# Fitting a helical minibinder to a Segniliparus HEPN domain

The target, a SAV-6107-like HEPN domain-containing protein from Segniliparus: MKITRTFKHGAMTFVRGSKPGLCGELLRRADARLFAAMEPGDPLERFLRAYQAALGGAGALLVSVEQPGGRRADRNAWARLAKVPGFELWAQHFHRTSKMRALAQAGTADVPDEEQLHGFVRQVGEFLCDVEDFLRAGAGCGAVQSERERKTA

The starting binder, 93 residues long: MSSMGRRQAGIIRLYVEAVRRGASEEVIGSRARYIRDSVEFMVEKKLPGWSEEEKEAFAEALFEELMELLAAGRLSPEEITEIIMDRLDEAAR

Computed backbone of the complex, before any changes:
């Protein structure tokens, strides 16, 4: 199953005072989980690791664009991500995926087969790239990891 | 190296590790498929103005070159990624 690549990076205003170190750490952890999902193992566990990587990417983006200390009306990361221009379709996809995971764990739906799992892992990698491109374009958290890695070398 | 390049190098490393430890054909094939998917994605991102046929052909050529460089065994995943990214940058100008 393939998600269309028509998702567009929209214009955004970044909140000054975001925590670039936290954003970079969340993305680094997301990569680690993505690579772990590529290792052989129980399909449901691999699916969960890839899903957790996507949550990490969403978290990194939301940390950079949401007001510090503001009350969040919605605890659902995908509902919050859907408010970010260019990420609505990603949010719908991952929200749907979250429900499918829960049903599979409850025994009321099939566990993803290898083809579905492979495609999902690929899509998470693409999502993480879109998150990083968005952050880089916004001049806030997005340039931090690349610039800091270059400086520390 | 961009985040896209860093992720590509990571996927390549997983492939190299699988081959080195003698993993099953299924595991090795799966990792090669992730490499190809990543190349296809990079082509889509870097060459949005190309036709689907042109993007497909270029991605295939890049994947073949990548696998030849891996087989030669002389370059790190990062070095291979830099070569692939240079090909993409040349094509995009």
């Amino acid at each position: 199953m393939k998600i269309t690549r028509t998702f567009k990076h929209g214009a955004m205003t970044f909140v000054r005072g975001s925590k670039p170190g936290l954003c970079g750490e969340l993305l680094r952890r997301a990569d680690a989980r993505l690579f772990a999902a590529m290792e052989p193992g129980d399909p449901l566990e691999r699916f969960l690791r890839a899903y957790q990587a996507a949550l990490g990417g969403a978290g990194a983006l939301l940390v950079s664009v949401e007001q510090p200390g503001g009350r969040r009306a919605d605890r659902n990361a995908w509902a919050r991500l859907a408010k970010v221009p260019g990420f609505e379709l990603w949010a719908q996809h991952f929200h749907r995926t979250s429900k499918m995971r829960a049903l599979a764990q409850a025994g009321t739906a099939d566990v993803p087969d290898e083809e579905q799992l492979h495609g999902f892992v690929r899509q998470v990698g693409e999502f993480l790239c879109d998150v990083e491109d968005f952050l880089r374009a916004g001049a806030g958290c997005g340039a931090v990891q690349s610039e800091r890695e270059r400086k520390t070398a | 190296m961009s985040s896209m390049g860093r992720r590509q190098a990571g996927i390549i490393r997983l492939y190299v590790e699988a081959v080195r430890r003698g993993a099953s054909e299924e595991v090795i094939g799966s990792r090669a498929r992730y490499i190809r998917d990543s190349v296809e994605f990079m082509v889509e991102k870097k060459l949005p103005g190309w036709s689907e046929e042109e993007k497909e052909a270029f991605a295939e050529a890049l994947f073949e070159e990548l696998m030849e460089l891996l087989a030669a065994g002389r370059l790190s995943p990062e070095e291979i990624t830099e070569i692939i990214m240079d090909r993409l940058d040349e094509a995009a100008r």

The site was a largely helical face of the target. Its nonpolar patches included Phe35, Met38, Val121, Leu128 and Cys129, bordered by the acidic Asp31, Glu39, Glu115, Asp130, Glu132 and Asp133, with His118 and Arg122 alongside. The binder met this face with its first two helices.

All structures and binding effects here were computed, and confirming them would take experiments. Each candidate carried substitutions in the binder and was compared with the incumbent, the best design up to that point.

## 1. p.Arg33Glu and p.Glu44Met

With p.Arg33Glu and p.Glu44Met, predicted affinity fell. Binder Arg33 had formed a salt bridge with target Glu115 and rested against His118; glutamate lost the bridge and only grazed the histidine. Position 44 made no lasting contact in either form, so the charge reversal was the likelier cause. The starting design remained the incumbent.

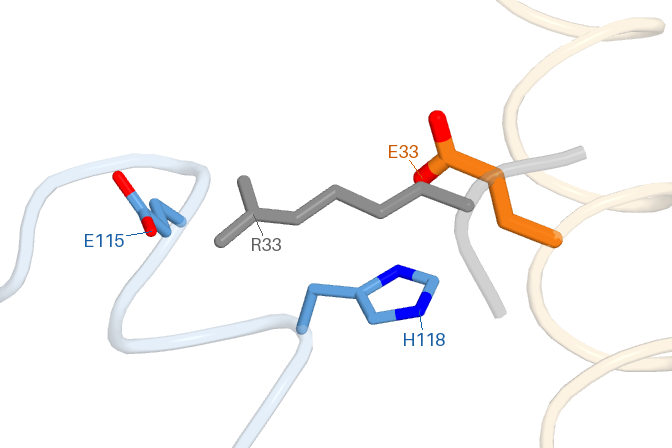
The p.Arg33Glu substitution beside target Glu115 and His118, with the old side chain gray, the new one orange and target residues blue. Here and below, any dashes link polar atoms that lie close in one sampled model; only those that persist from model to model count as bonds in the text.

## 2. p.Tyr34Met and p.Asp37Ser

Together, p.Tyr34Met and p.Asp37Ser were predicted to weaken binding greatly. In the binder's second helix, Tyr34 had lain against target Met38, His118 and Val121, while Asp37 hydrogen-bonded to His118 and paired with Arg122. The candidate could not be placed reliably on the target, leaving the blame unassigned.

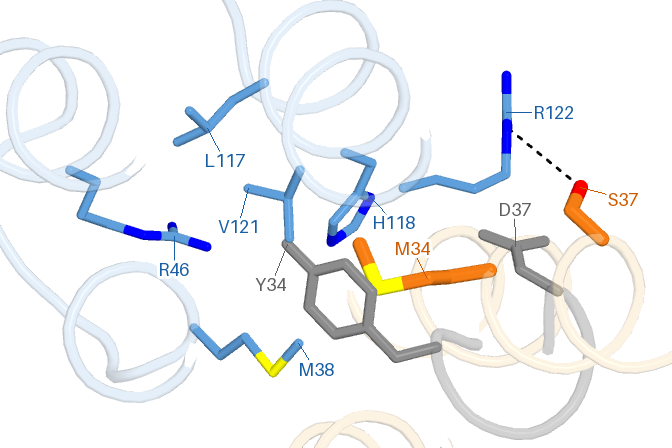
Binder p.Tyr34Met and p.Asp37Ser with target Met38, His118, Val121 and Arg122.

## 3. p.Leu14Phe and p.Asp37Glu

Predicted affinity dropped sharply with p.Leu14Phe and p.Asp37Glu. In the binder's first helix, Phe14 kept leucine's contacts with target Phe35 and Met38 and also reached Glu39. Glu37 preserved aspartate's interactions with target His118 and Arg122. Binder Arg7 lost its salt bridge to target Glu132, but the contacts otherwise explained little.

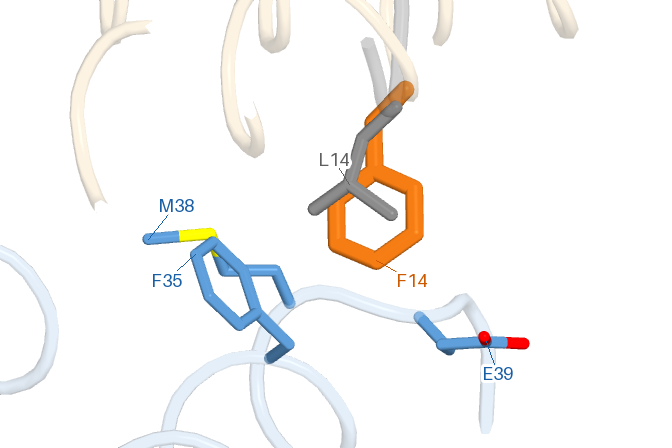
Binder p.Leu14Phe with target Phe35, Met38 and Glu39.

## 4. p.Leu14Tyr, p.Asp37Ser and p.Lys45Gln

Combining p.Leu14Tyr, p.Asp37Ser and p.Lys45Gln lowered predicted affinity steeply. Binder Tyr14 hydrogen-bonded to target Glu39 and the Phe35 backbone but left Met38. Ser37 held on to target His118 while losing Arg122, and neutral Gln45 gave up lysine's salt bridges to target Asp130 and Asp133. The new hydrogen bonds apparently could not repay the lost packing and charge pairing.

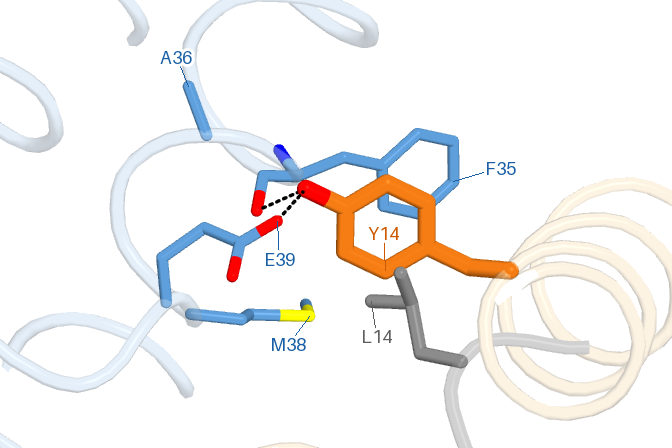
Binder p.Leu14Tyr with target Phe35, Ala36, Met38 and Glu39.

## 5. p.Ser30Asp, p.Tyr34Asn and p.Phe41Asn

The trio p.Ser30Asp, p.Tyr34Asn and p.Phe41Asn was predicted to weaken binding severely, and no dependable pose emerged. Small polar amides replaced the binder's Tyr34 ring and its Phe41 ring, which had covered target Glu126 and Cys129, probably removing much buried surface. Asp30 also put an acid where serine had brushed target Glu114.

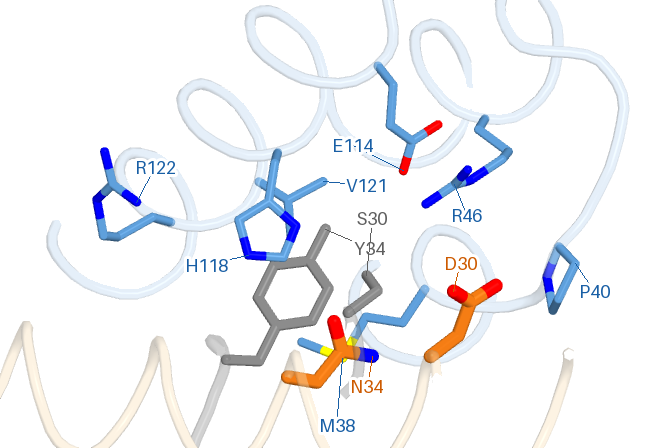
Binder p.Tyr34Asn and p.Ser30Asp with target Met38, Glu114, His118 and Val121.

## 6. p.Leu14Ile and p.Tyr34Gln

A large fall in predicted affinity followed p.Leu14Ile and p.Tyr34Gln, again without a trustworthy pose. Both binder positions had leaned on target Met38. Glutamine may be too polar for that surface, and isoleucine, branched close to the backbone, may fit differently from leucine.

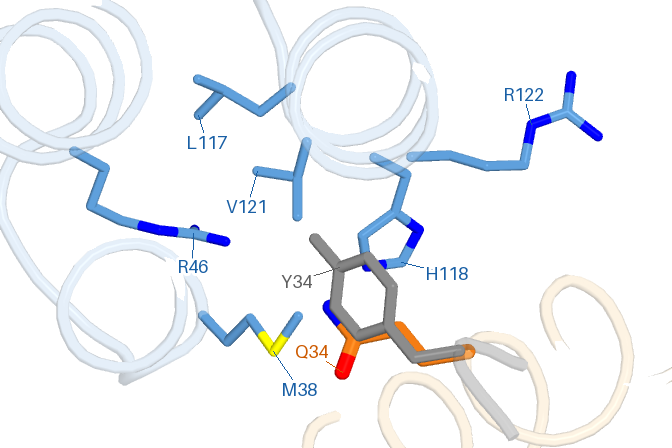
Binder p.Tyr34Gln with target Met38, His118, Val121 and Arg122.

## 7. p.Tyr34Trp and p.Phe41Ser

The pair p.Tyr34Trp and p.Phe41Ser was predicted to weaken binding substantially. Binder Trp34 retained tyrosine's partners and added a hydrogen bond to the backbone of target Met38. Ser41 hydrogen-bonded to target Arg122 but abandoned Glu126 and Cys129. Binder Met4 and Leu14 also slipped off target Cys129 and Met38, respectively, suggesting that the disturbance reached the first helix.

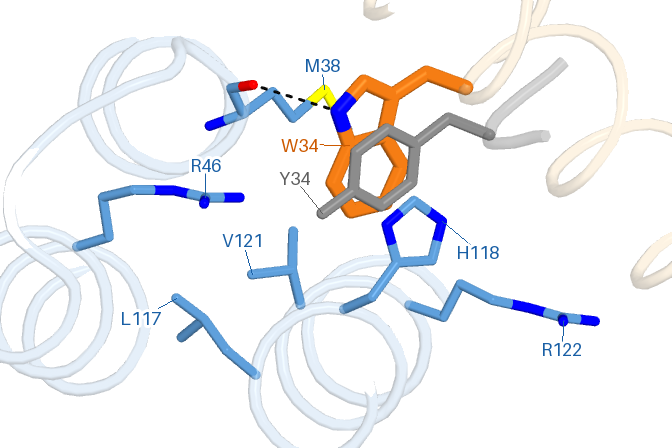
Binder p.Tyr34Trp with target Met38, His118, Val121 and Arg122.

## 8. p.Leu14Phe and p.Arg21Tyr

Predicted affinity declined with p.Leu14Phe and p.Arg21Tyr. Binder Phe14 touched target Phe35 and Met38, as leucine had, while Tyr21 found nothing to replace arginine's salt bridge with target Glu39. That loss was a plausible cause, although phenylalanine at 14 had also appeared in the unfavorable candidate 3.

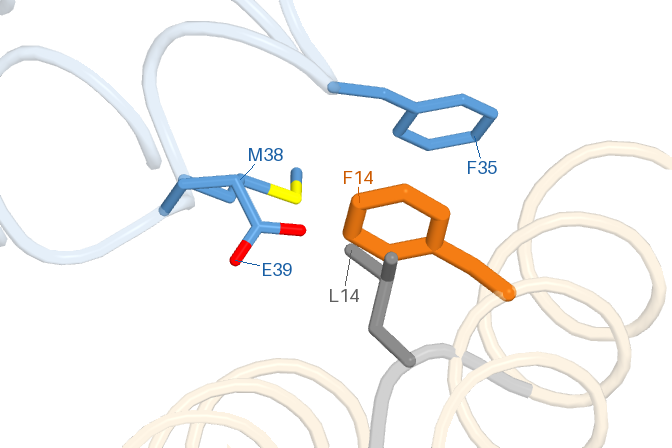
Binder p.Leu14Phe beside target Phe35, Met38 and Glu39.

## 9. p.Phe41Val and p.Lys45Glu

With p.Phe41Val and p.Lys45Glu, predicted affinity fell a long way. The smaller binder Val41 touched target Arg122 and Glu126 but no longer reached Cys129. Glu45 lost lysine's salt bridges to target Asp130 and Asp133, which would be expected to repel another acid. Binder Met4 and Leu14 lost packing too.

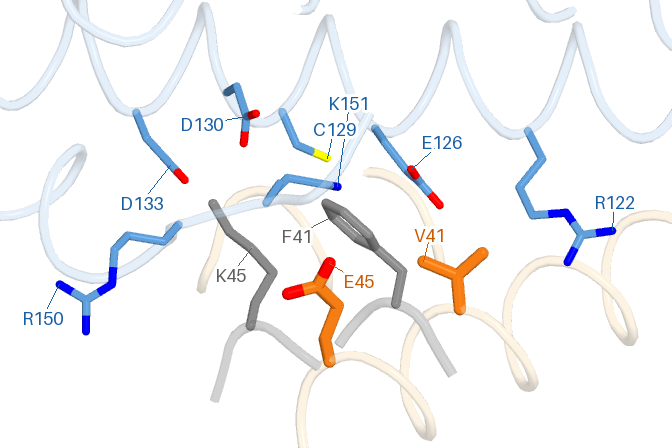
Binder p.Phe41Val and p.Lys45Glu with target Arg122, Glu126, Cys129, Asp130 and Asp133.

## 10. p.Ser3Tyr, p.Arg7Tyr and p.Ser30Leu

Introducing p.Ser3Tyr, p.Arg7Tyr and p.Ser30Leu was predicted to weaken binding considerably. Binder Tyr3 spread across target Asp31, Leu128, Cys129 and Glu132, while Leu30 stayed as peripheral as serine. Tyr7 lay against target Leu34, Phe35 and Gly125 but forfeited arginine's salt bridges to Asp31 and Glu132. Aromatic packing seemed a poor substitute for positive charge here.

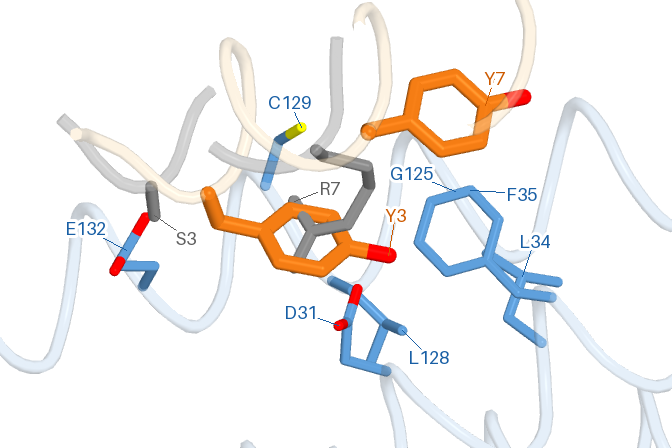
Binder p.Arg7Tyr and p.Ser3Tyr with target Asp31, Phe35, Leu128, Cys129 and Glu132.

## 11. p.Ser38Trp, p.Glu40Met and p.Glu44Asp

Predicted affinity rose with p.Ser38Trp, p.Glu40Met and p.Glu44Asp. Binder Ser38 had made no lasting contact, whereas tryptophan reached target Gly125, Glu126 and Cys129. Glycine's lack of a side chain can leave room on a helix for a broad ring. Positions 40 and 44 stayed off the target, making Trp38 the likeliest contributor, though it was not tested alone.

Binder Arg21 lost its salt bridge to target Glu39. The candidate nonetheless became the incumbent, carrying all three substitutions forward.

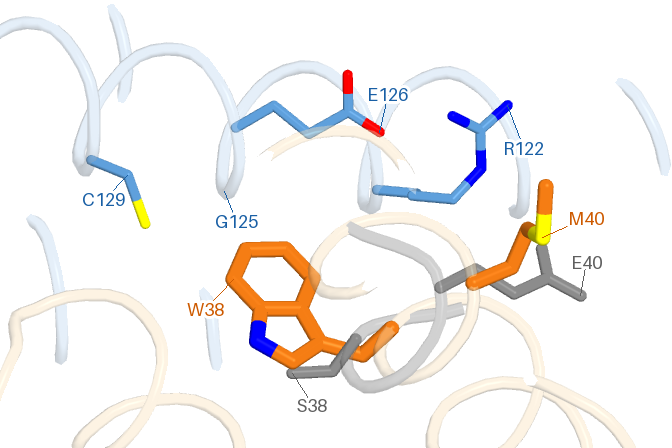
Binder p.Ser38Trp and p.Glu40Met with target Arg122, Gly125, Glu126 and Cys129.

## 12. p.Ser2Gln, p.Arg6Lys and p.Arg7Lys

The substitutions p.Ser2Gln, p.Arg6Lys and p.Arg7Lys left predicted affinity about level. Binder Lys7 maintained the salt bridges to target Asp31 and Glu132. Lys6 lost arginine's bridge to Glu132 but also escaped the like-charged target Arg136, so those effects may have cancelled. Gln2 merely skimmed Arg136. The incumbent stayed.

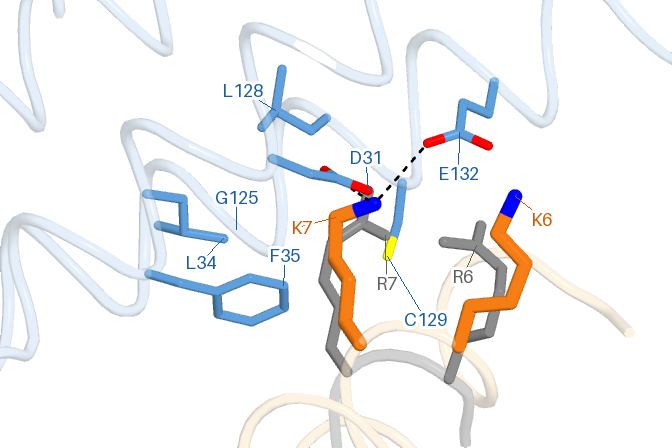
Binder p.Arg7Lys and p.Arg6Lys with target Asp31, Leu34, Leu128, Cys129 and Glu132.

## 13. p.Tyr34Trp and p.Trp38Tyr

Exchanging ring types through p.Tyr34Trp and p.Trp38Tyr cut predicted affinity sharply. Binder Trp34 kept tyrosine's contacts, added target Arg122 and hydrogen-bonded to the Met38 backbone. Binder Tyr38, however, lost target Gly125 and Glu126 and scarcely reached Cys129. This suggested that tryptophan's breadth mattered at 38, though a cost from Trp34 could not be excluded.

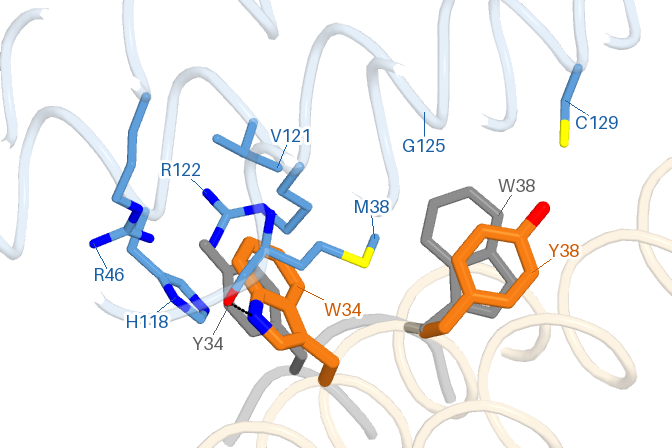
Binder p.Tyr34Trp and p.Trp38Tyr with target Met38, His118, Val121, Gly125 and Cys129.

## 14. p.Met4Leu, p.Arg7Asn and p.Asp37Tyr

The set p.Met4Leu, p.Arg7Asn and p.Asp37Tyr was predicted to weaken binding drastically, and its placement was uncertain. Short, neutral asparagine could not reproduce binder Arg7's salt bridges to target Asp31 and Glu132. The other substitutions altered the binder residues that had touched target Cys129 and His118, so several causes were possible.

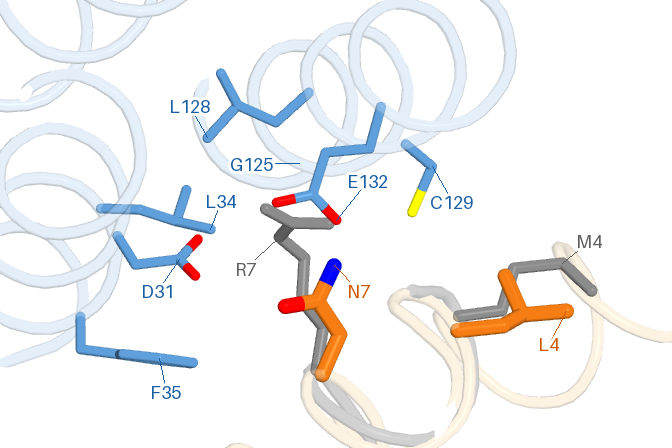
Binder p.Arg7Asn and p.Met4Leu, overlaid on the incumbent's pose, with target Asp31, Leu128, Cys129 and Glu132.

## 15. p.Ile11Phe and p.Tyr34Met

Together, p.Ile11Phe and p.Tyr34Met were predicted to strengthen binding. Binder Ile11 had touched target Met38; phenylalanine also reached Phe35. Flexible Met34 kept tyrosine's contacts with target Met38, His118 and Val121 and added Arg122. Binder Trp38 also gained target Arg122, and binder Arg31 hydrogen-bonded to the target's Met38 backbone.

Better nonpolar packing probably helped, but neither substitution was isolated. Met34 had also appeared in candidate 2, alongside Ser37 and without Phe11 or Trp38, so its value may depend on its neighbors. This candidate became the incumbent.

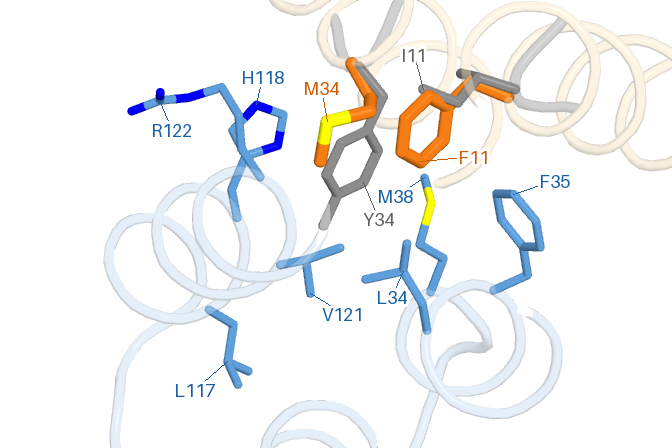
Binder p.Tyr34Met and p.Ile11Phe with target Phe35, Met38, His118, Val121 and Arg122.

## 16. p.Arg7Lys, p.Arg31Tyr and p.Met34Arg

Predicted affinity tumbled with p.Arg7Lys, p.Arg31Tyr and p.Met34Arg. Binder Lys7 paired with target Asp31 but, unlike in candidate 12, missed Glu132. Tyr31 kept the backbone hydrogen bond to target Met38 and lost the salt bridge to Glu39. Arg34 retained most of methionine's packing but brought a positive charge close to target Arg46. Each change plausibly worsened the charge match.

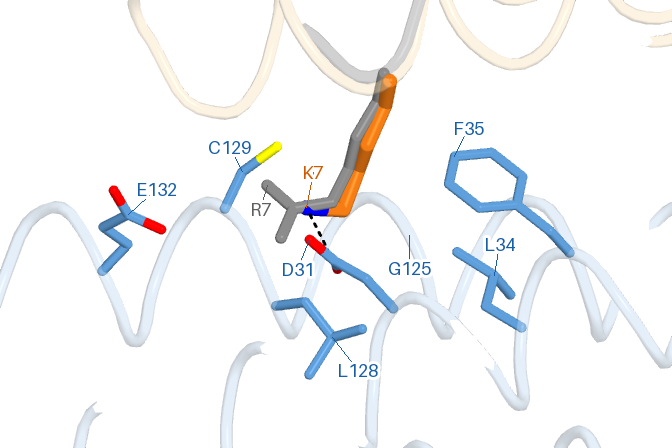
Binder p.Arg7Lys with target Asp31, Leu34, Gly125, Leu128, Cys129 and Glu132.

## 17. p.Met4Ala, p.Phe11His and p.Asp37Glu

Predicted affinity was essentially unchanged by p.Met4Ala, p.Phe11His and p.Asp37Glu. Binder Ala4 nearly lost target Cys129, while the His11 ring still met target Phe35 and Met38. The longer Glu37 kept its hydrogen bond to target His118 and formed a salt bridge with Arg122, which the incumbent lacked. Binder Arg31 lost its bridge to target Glu39. Gains and losses may have balanced, and the incumbent was retained.

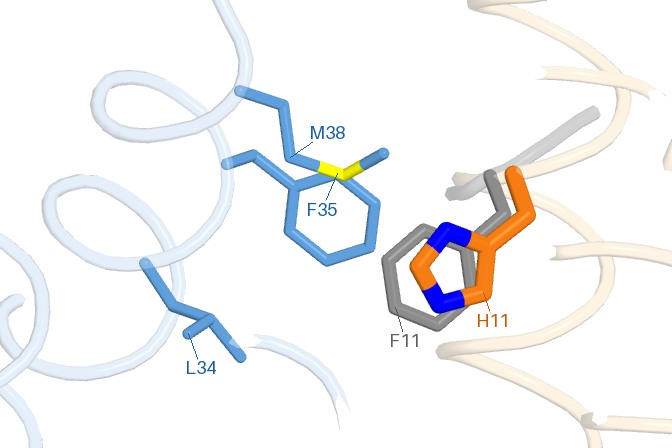
Binder p.Phe11His with target Leu34, Phe35 and Met38.

## What this target wants from a binder

The best design overall was candidate 15: MSSMGRRQAGFIRLYVEAVRRGASEEVIGSRARMIRDWVMFMVDKKLPGWSEEEKEAFAEALFEELMELLAAGRLSPEEITEIIMDRLDEAAR

It carried p.Ile11Phe, p.Tyr34Met, p.Ser38Trp, p.Glu40Met and p.Glu44Asp. Its interface was modelled confidently, and its predicted affinity was far above that of the starting design.

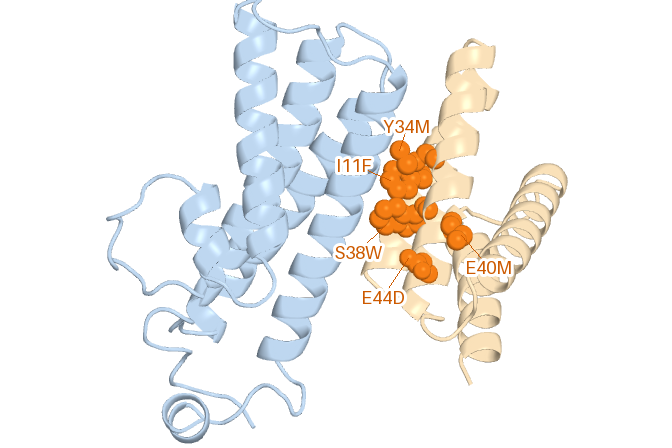
The final complex, with the target pale blue, the binder pale orange and side chains that differ from the start as orange spheres.

Because substitutions came in groups, preferences at single positions are inferences. The predictions favor a nonpolar center. Target Phe35 and Met38 suit leucine at binder position 14 and a ring at 11, where histidine was also tolerated. Methionine at 34, in the company of Phe11 and Trp38, fits against target Met38, His118 and Val121. Tryptophan at 38 and phenylalanine at 41 cover the target helix around Glu126 and Cys129.

Around that center, the predictions favor matching charges. Binder Arg7 pairs with target Asp31 and Glu132, Arg21 and Arg31 with Glu39, Arg33 with Glu115, and Lys45 with Asp130 and Asp133. Binder position 37 suits aspartate or, in some contexts, glutamate, facing target His118 and Arg122.

The predictions argue against neutralizing or reversing those charges, shrinking the rings at 38 and 41, enlarging Leu14 to an aromatic, or putting an amide, arginine or tryptophan at 34. Extra hydrogen bonds did not rescue candidates that gave up central packing or salt bridges; the favored designs kept most existing contacts and extended their nonpolar packing.